# Side-chain requirements of a minibinder against a histidine kinase

The target is a histidine kinase from Desulfovibrionaceae, possibly a single domain of it.

Target sequence: MIKRLLKYWRRWRDARRLERQIAPKVFVELSAELKDLARTASKVRHDEPEFQTRVTRIQKEMKQLGELAGKPEFRRLTTAKRLELRKSLLLSKAQLLESMHNAEPPTDTLQ

Starting binder sequence: MLSEEEEEEEELKRKLRTKRLLILLITSIIRLIEDVKFIYGFFARAKGEMTEEQEETYESIERDIEYFKELKEEVEEEAKEIEEKLA

Co-folded model of the target and the binder:
Amino acid sequence: MIKRLLKYWRRWRDARRLERQIAPKVFVELSAELKDLARTASKVRHDEPEFQTRVTRIQKEMKQLGELAGKPEFRRLTTAKRLELRKSLLLSKAQLLESMHNAEPPTDTLQ
Amino acid sequence: MLSEEEEEEEELKRKLRTKRLLILLITSIIRLIEDVKFIYGFFARAKGEMTEEQEETYESIERDIEYFKELKEEVEEEAKEIEEKLA
Repeated sequence: MIKRLLKYWRRWRDARRLERQIAPKVFVELSAELKDLARTASKVRHDEPEFQTRVTRIQKEMKQLGELAGKPEFRRLTTAKRLELRKSLLLSKAQLLESMHNAEPPTDTLQ
Repeated sequence: MLSEEEEEEEELKRKLRTKRLLILLITSIIRLIEDVKFIYGFFARAKGEMTEEQEETYESIERDIEYFKELKEEVEEEAKEIEEKLA
């Protein structure tokens, strides 16, 4: 009896935590971070046309994604789909950060 | 006031709008991942050939693109099915 009530309370608590993790605001913030990372990357190699095209497209797509996350239909997406989209954005952020780290000199190098 | 049939039709329309939003989100994510793949490869080759670890990351990016392309196709089919029910 009490264990069944604790199970329902735990599920309710976890659902609220999950909803905060996949709220539209989280996607707006991640899209803005990716936009800023792309802008930083563009300053590294502004002389490469194809590279600049890719960076510009990231900025455009992240602006659009942020706007889509604000639409009422976004909250109707399943928790599984919103989690999957969030995971992809986090992974892309990590990969952009790693790529910029790959371009840096070794830490013992002074410029 | 809505009848039972009109309520079911409105629910299908809401589902269709949600599917269409998801298609747009996935499309933006595919384009993001494709451009991340390019940037990653560009910087990973800045000092020569990619390391084995960098190759594994690059390949995982490619797998993610294929995954989301397949997911997009699935959602497009679901949207098409709803469109046919509403026709």

All structures and binding outcomes described here are computational estimates, and none has been measured.

## The first helix and its aromatic end

The first round introduces F43->W into the binder's first helix, and the variant ranks far lower than the starting design, which serves as the template. Binder F43 lies against target V44, R45, F51, S99 and A103. Tryptophan reaches target M100 but gives up V44 and R45, and the hydrogen bond from binder Q54 to target N102 disappears. The larger ring probably fits this site poorly.

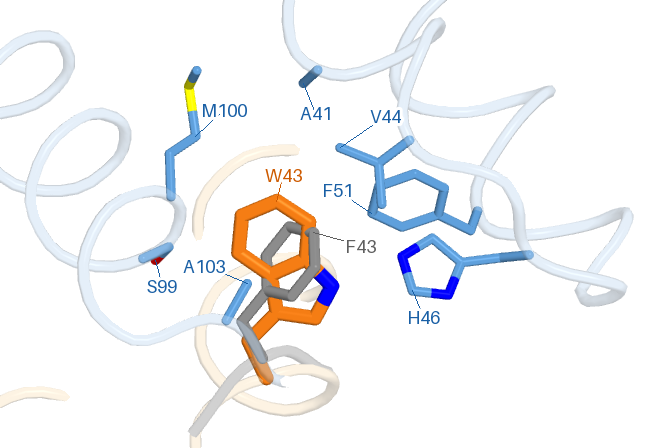
F43->W, with the old side chain in gray, the new one in orange, and target residues including V44, F51, S99 and M100 in blue. The close-ups each come from a single predicted structure, whose polar contacts are dashed; the text follows the consensus of the predictions, so the two can differ.

Earlier in the same helix, L21->H is predicted to destabilize the complex greatly. The leucine sits among target L68, K71, E73 and F74, whereas the histidine variant cannot be placed reliably. A polar ring may be hard to accommodate beside the nonpolar L68 and F74.

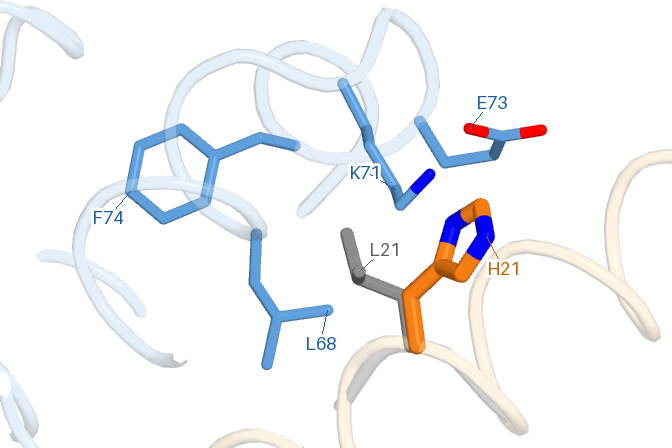
L21->H, overlaid on the template's pose, with target L68, K71, E73 and F74.

The neighboring mutation L22->A is inferior by the score. Leucine contacts target L77 and K81, while alanine only grazes L77. The binder also shifts and loses contacts as far away as its F42, which suggests that the leucine helps seat the whole helix.

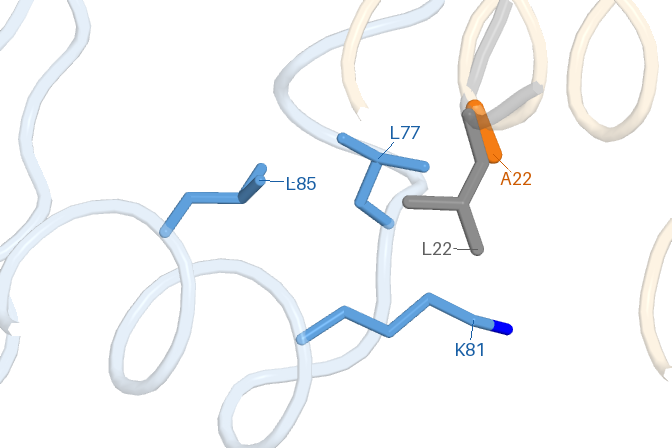
L22->A beside target L77, K81 and L85.

D35->L, further along the helix, is computed to be highly unfavorable. The aspartate forms salt bridges with target R54 and R57 and touches I58. With leucine there is no dependable model of the complex, plausibly because a hydrocarbon side chain leaves both arginines without this countercharge.

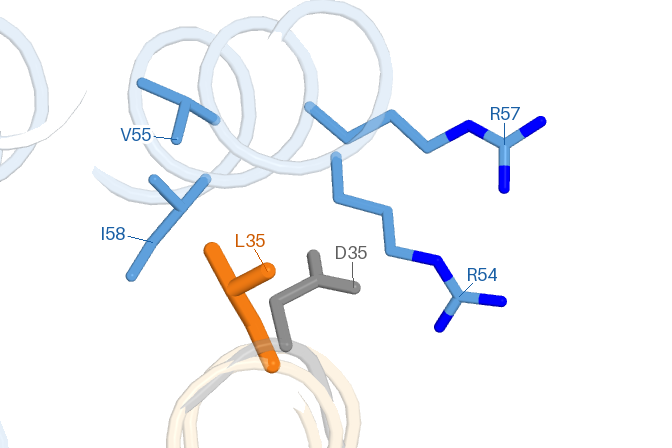
D35->L with target R54, V55, R57 and I58.

With F38->Y, the design ranks lower. Both rings rest on target E50, F51 and R54, although elsewhere binder Y40 loses touch with target S99. The local contacts do not explain the cost of the added hydroxyl.

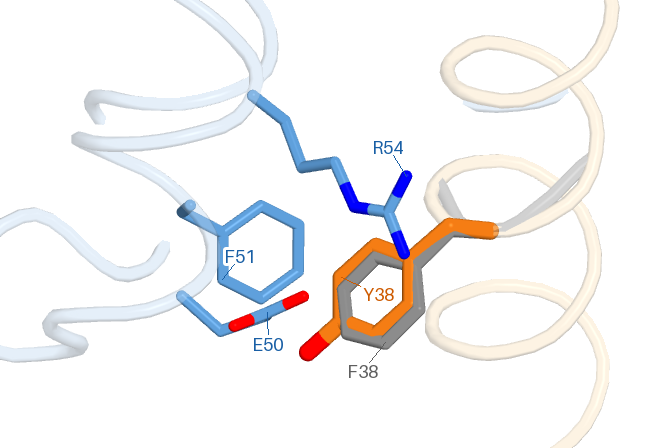
F38->Y against target E50, F51 and R54.

One turn onward, F42->D is far inferior by the score. Phenylalanine covers target R45, E48 and F51, and the aspartate variant has no trustworthy placement. Removing the aromatic surface and bringing a negative charge near E48 could both contribute.

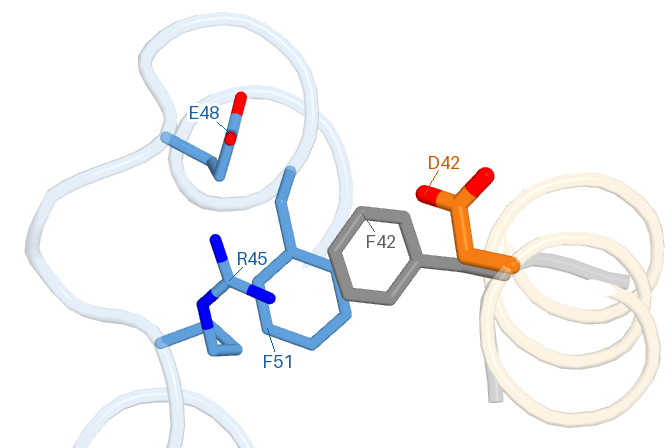
F42->D, superposed on the template's pose, near target R45, E48 and F51.

F38->W is predicted to stabilize the complex, and this variant becomes the template. Tryptophan keeps the same target partners, E50, F51 and R54. Binder I39 gains a contact with target R54, while binder V36, Y40 and F42 each lose one. The broader indole may cover the site more fully without placing a hydroxyl where tyrosine does. Because binder Y40 separates from target S99 in both variants, that loss alone is unlikely to explain the tyrosine result.

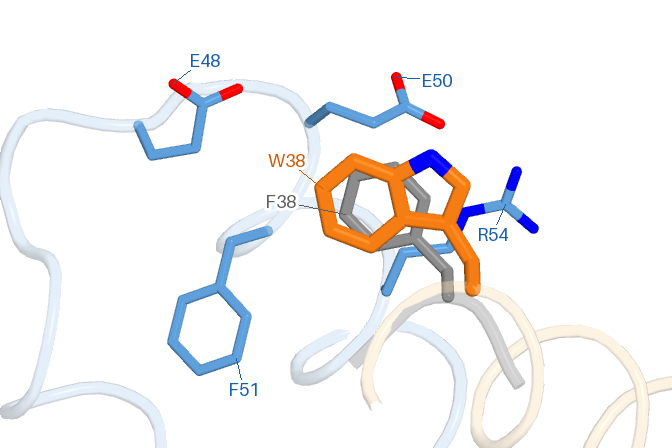
F38->W with target E48, E50, F51 and R54.

## Position 64 on the second helix

On the template carrying W38, D64->R ranks higher and is also carried forward. The aspartate scarcely reaches target L91. Arginine lies along L91 and hydrogen bonds to target S88, S92 and Q95, as well as to the S88 backbone, and binder S28 gains a contact with target L65. Its length appears to let the second helix reach these polar groups.

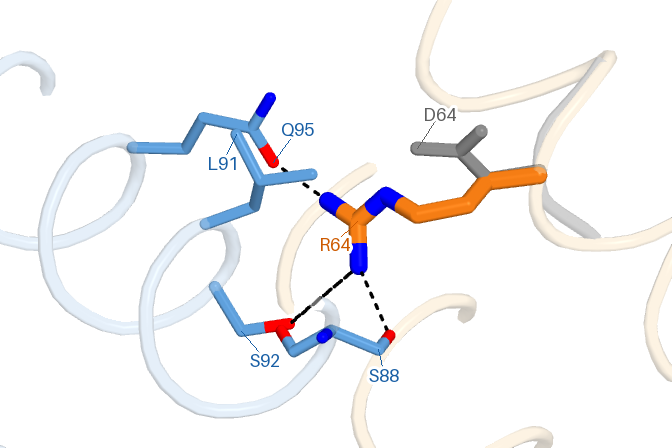
D64->R facing target S88, L91, S92 and Q95.

The next round, R64->N, leaves the ranking about the same, so the template retains arginine. Asparagine loses those hydrogen bonds and only brushes target L91, while binder I29 and V36 pick up target S88 and Q95, respectively. The arginine network therefore seems dispensable. Removing the aspartate's charge may be what matters, or the new contacts may compensate.

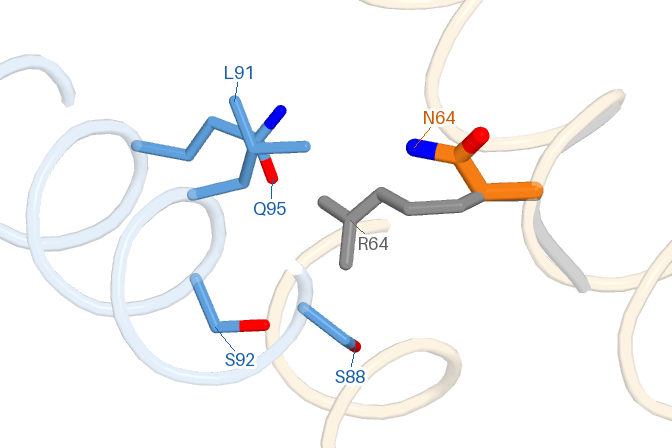
R64->N facing target S88, L91, S92 and Q95.

## Contacts with charged target residues

Near the beginning of the first helix, R14->E is computed to be roughly neutral and is not adopted. Both side chains touch target R76, and glutamate replaces a close pair of positive charges with a salt bridge. Water may screen these charges at the edge of the interface.

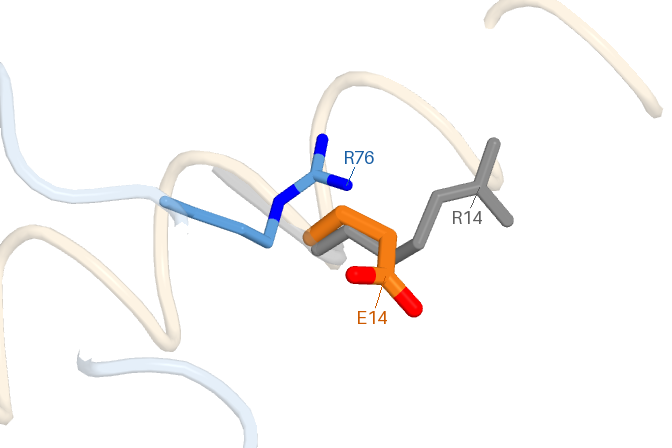
R14->E next to target R76.

On the second helix, Y67->V ranks about level with the template. Tyrosine leans on target E84 and hydrogen bonds to it, whereas valine makes only marginal contact. That interaction apparently contributes little.

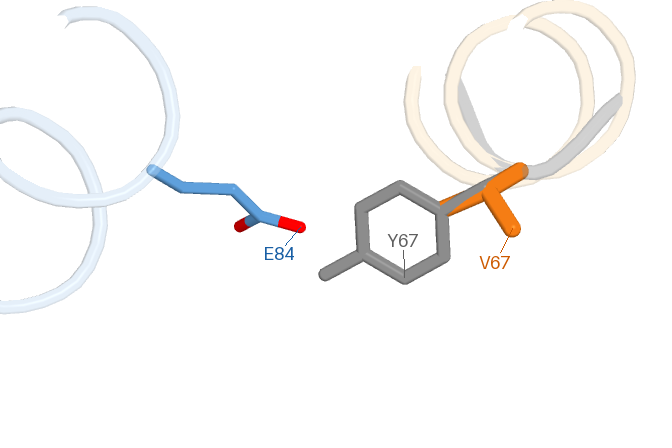
Y67->V next to target E84.

Back on the first helix, D35->K is predicted to destabilize the complex severely. Lysine puts a positive charge where aspartate pairs with target R54 and R57, and no reliable arrangement emerges. Together with the leucine result, this points to a need for negative charge here.

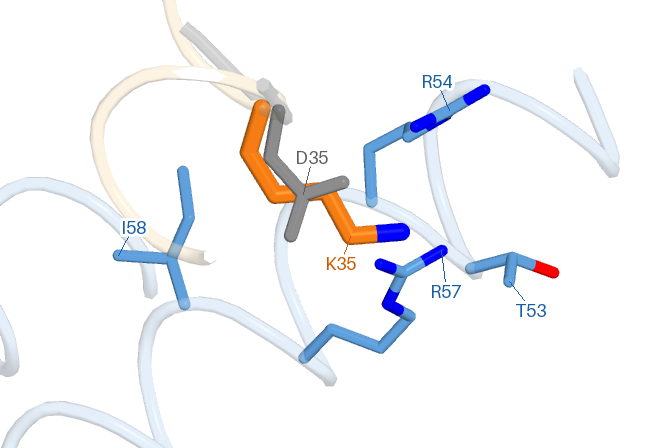
D35->K, overlaid on the template's pose, with target T53, R54, R57 and I58.

Y67->H is comparable to the template by the score. Histidine preserves both the packing and the hydrogen bond with target E84, although the valine variant already suggests that neither is required.

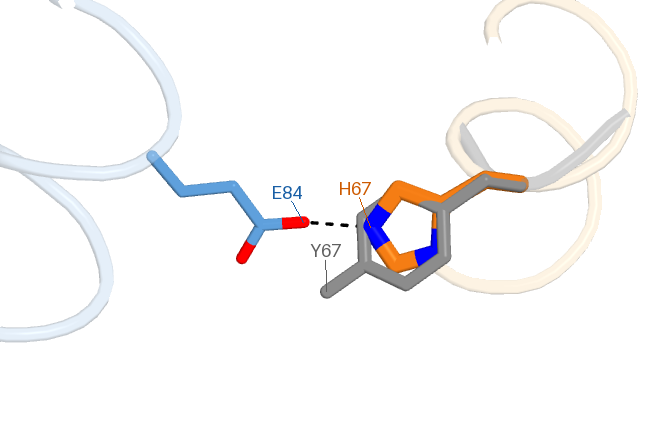
Y67->H beside target E84.

At the same position, Y67->K leaves the rank essentially unchanged, and tyrosine stays. Lysine exchanges the tyrosine's contacts for a salt bridge with target E84, while binder S28 loses target L65. Aromatic, small nonpolar and cationic residues thus all appear acceptable.

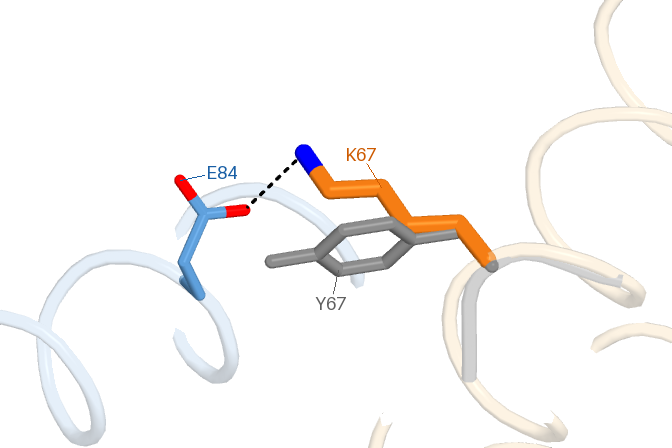
Y67->K beside target E84.

## The nonpolar middle of the first helix

I26->M is computed to be neither favorable nor unfavorable. Isoleucine has no consistent target contact, and methionine extends to target K81. Meanwhile, target L85 gains binder I29 as a partner and loses binder L25, so the packing may simply be redistributed.

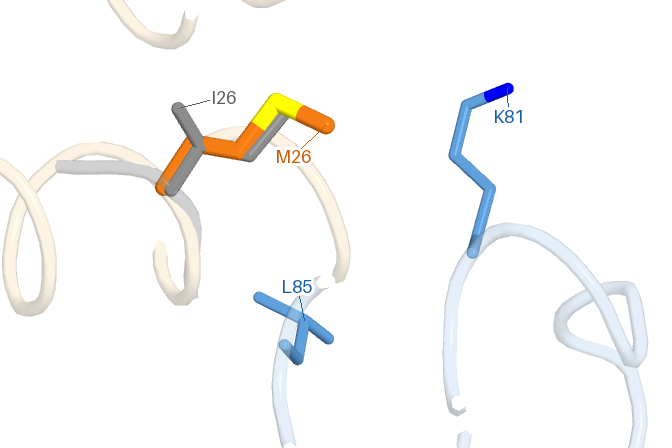
I26->M near target K81 and L85.

L32->F ranks alongside the template and is not retained. Leucine meets target I58, M62 and S92, and phenylalanine adds target L34, L89 and L96. Other gains include a hydrogen bond from binder S28 to target Q64, but binder L25 and S28 part from target L85 and L65, respectively. These changes may offset one another.

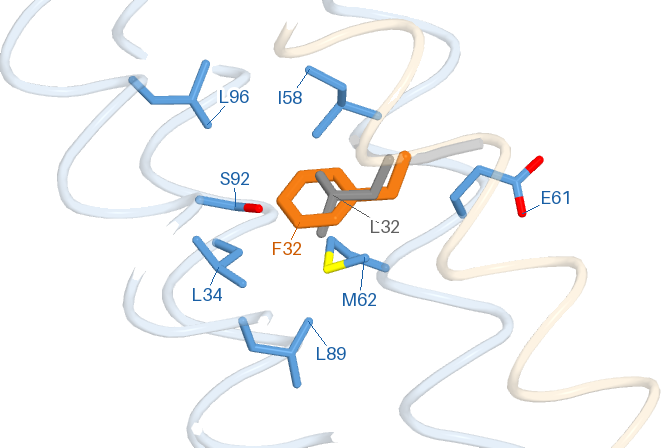
L32->F among target L34, I58, M62, L89, S92 and L96.

## The interface as a whole

The best design carries F38->W and D64->R and is far superior to the starting design by the score.

Final binder sequence: MLSEEEEEEEELKRKLRTKRLLILLITSIIRLIEDVKWIYGFFARAKGEMTEEQEETYESIERRIEYFKELKEEVEEEAKEIEEKLA

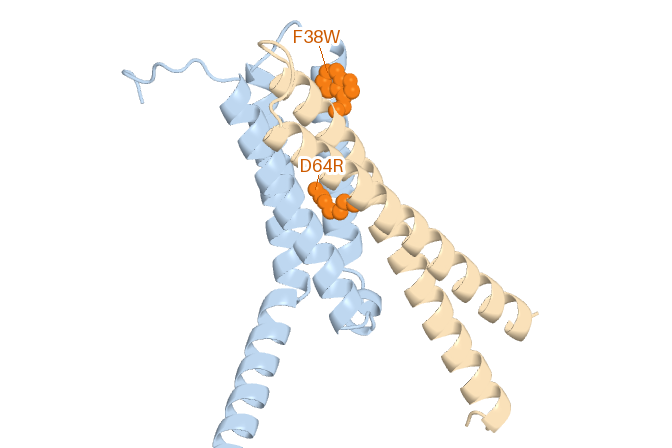
The final complex, with the target in pale blue, the binder in pale orange, and the side chains from F38->W and D64->R as orange spheres.

The predictions favor a binder whose first helix carries most of the interface. At one end, they favor leucine at binder position 21, against target L68 and F74, and at position 22, against target L77 and K81. Further along, they favor aspartate at position 35, paired with target R54 and R57. Around target F51 and its neighbors, the preference is for aromatic residues of particular shapes: tryptophan at binder position 38 and phenylalanine at 42 and 43.

On the second helix, arginine or asparagine at position 64 is expected to serve better than aspartate. Binder positions 14, 26, 32 and 67 tolerate the mutations tried, and extra contacts or salt bridges there bring no clear predicted gain. The changes to avoid, according to the predictions, are histidine at 21, truncation to alanine at 22, a nonpolar or positive residue at 35, tyrosine at 38, aspartate at 42 and tryptophan at 43.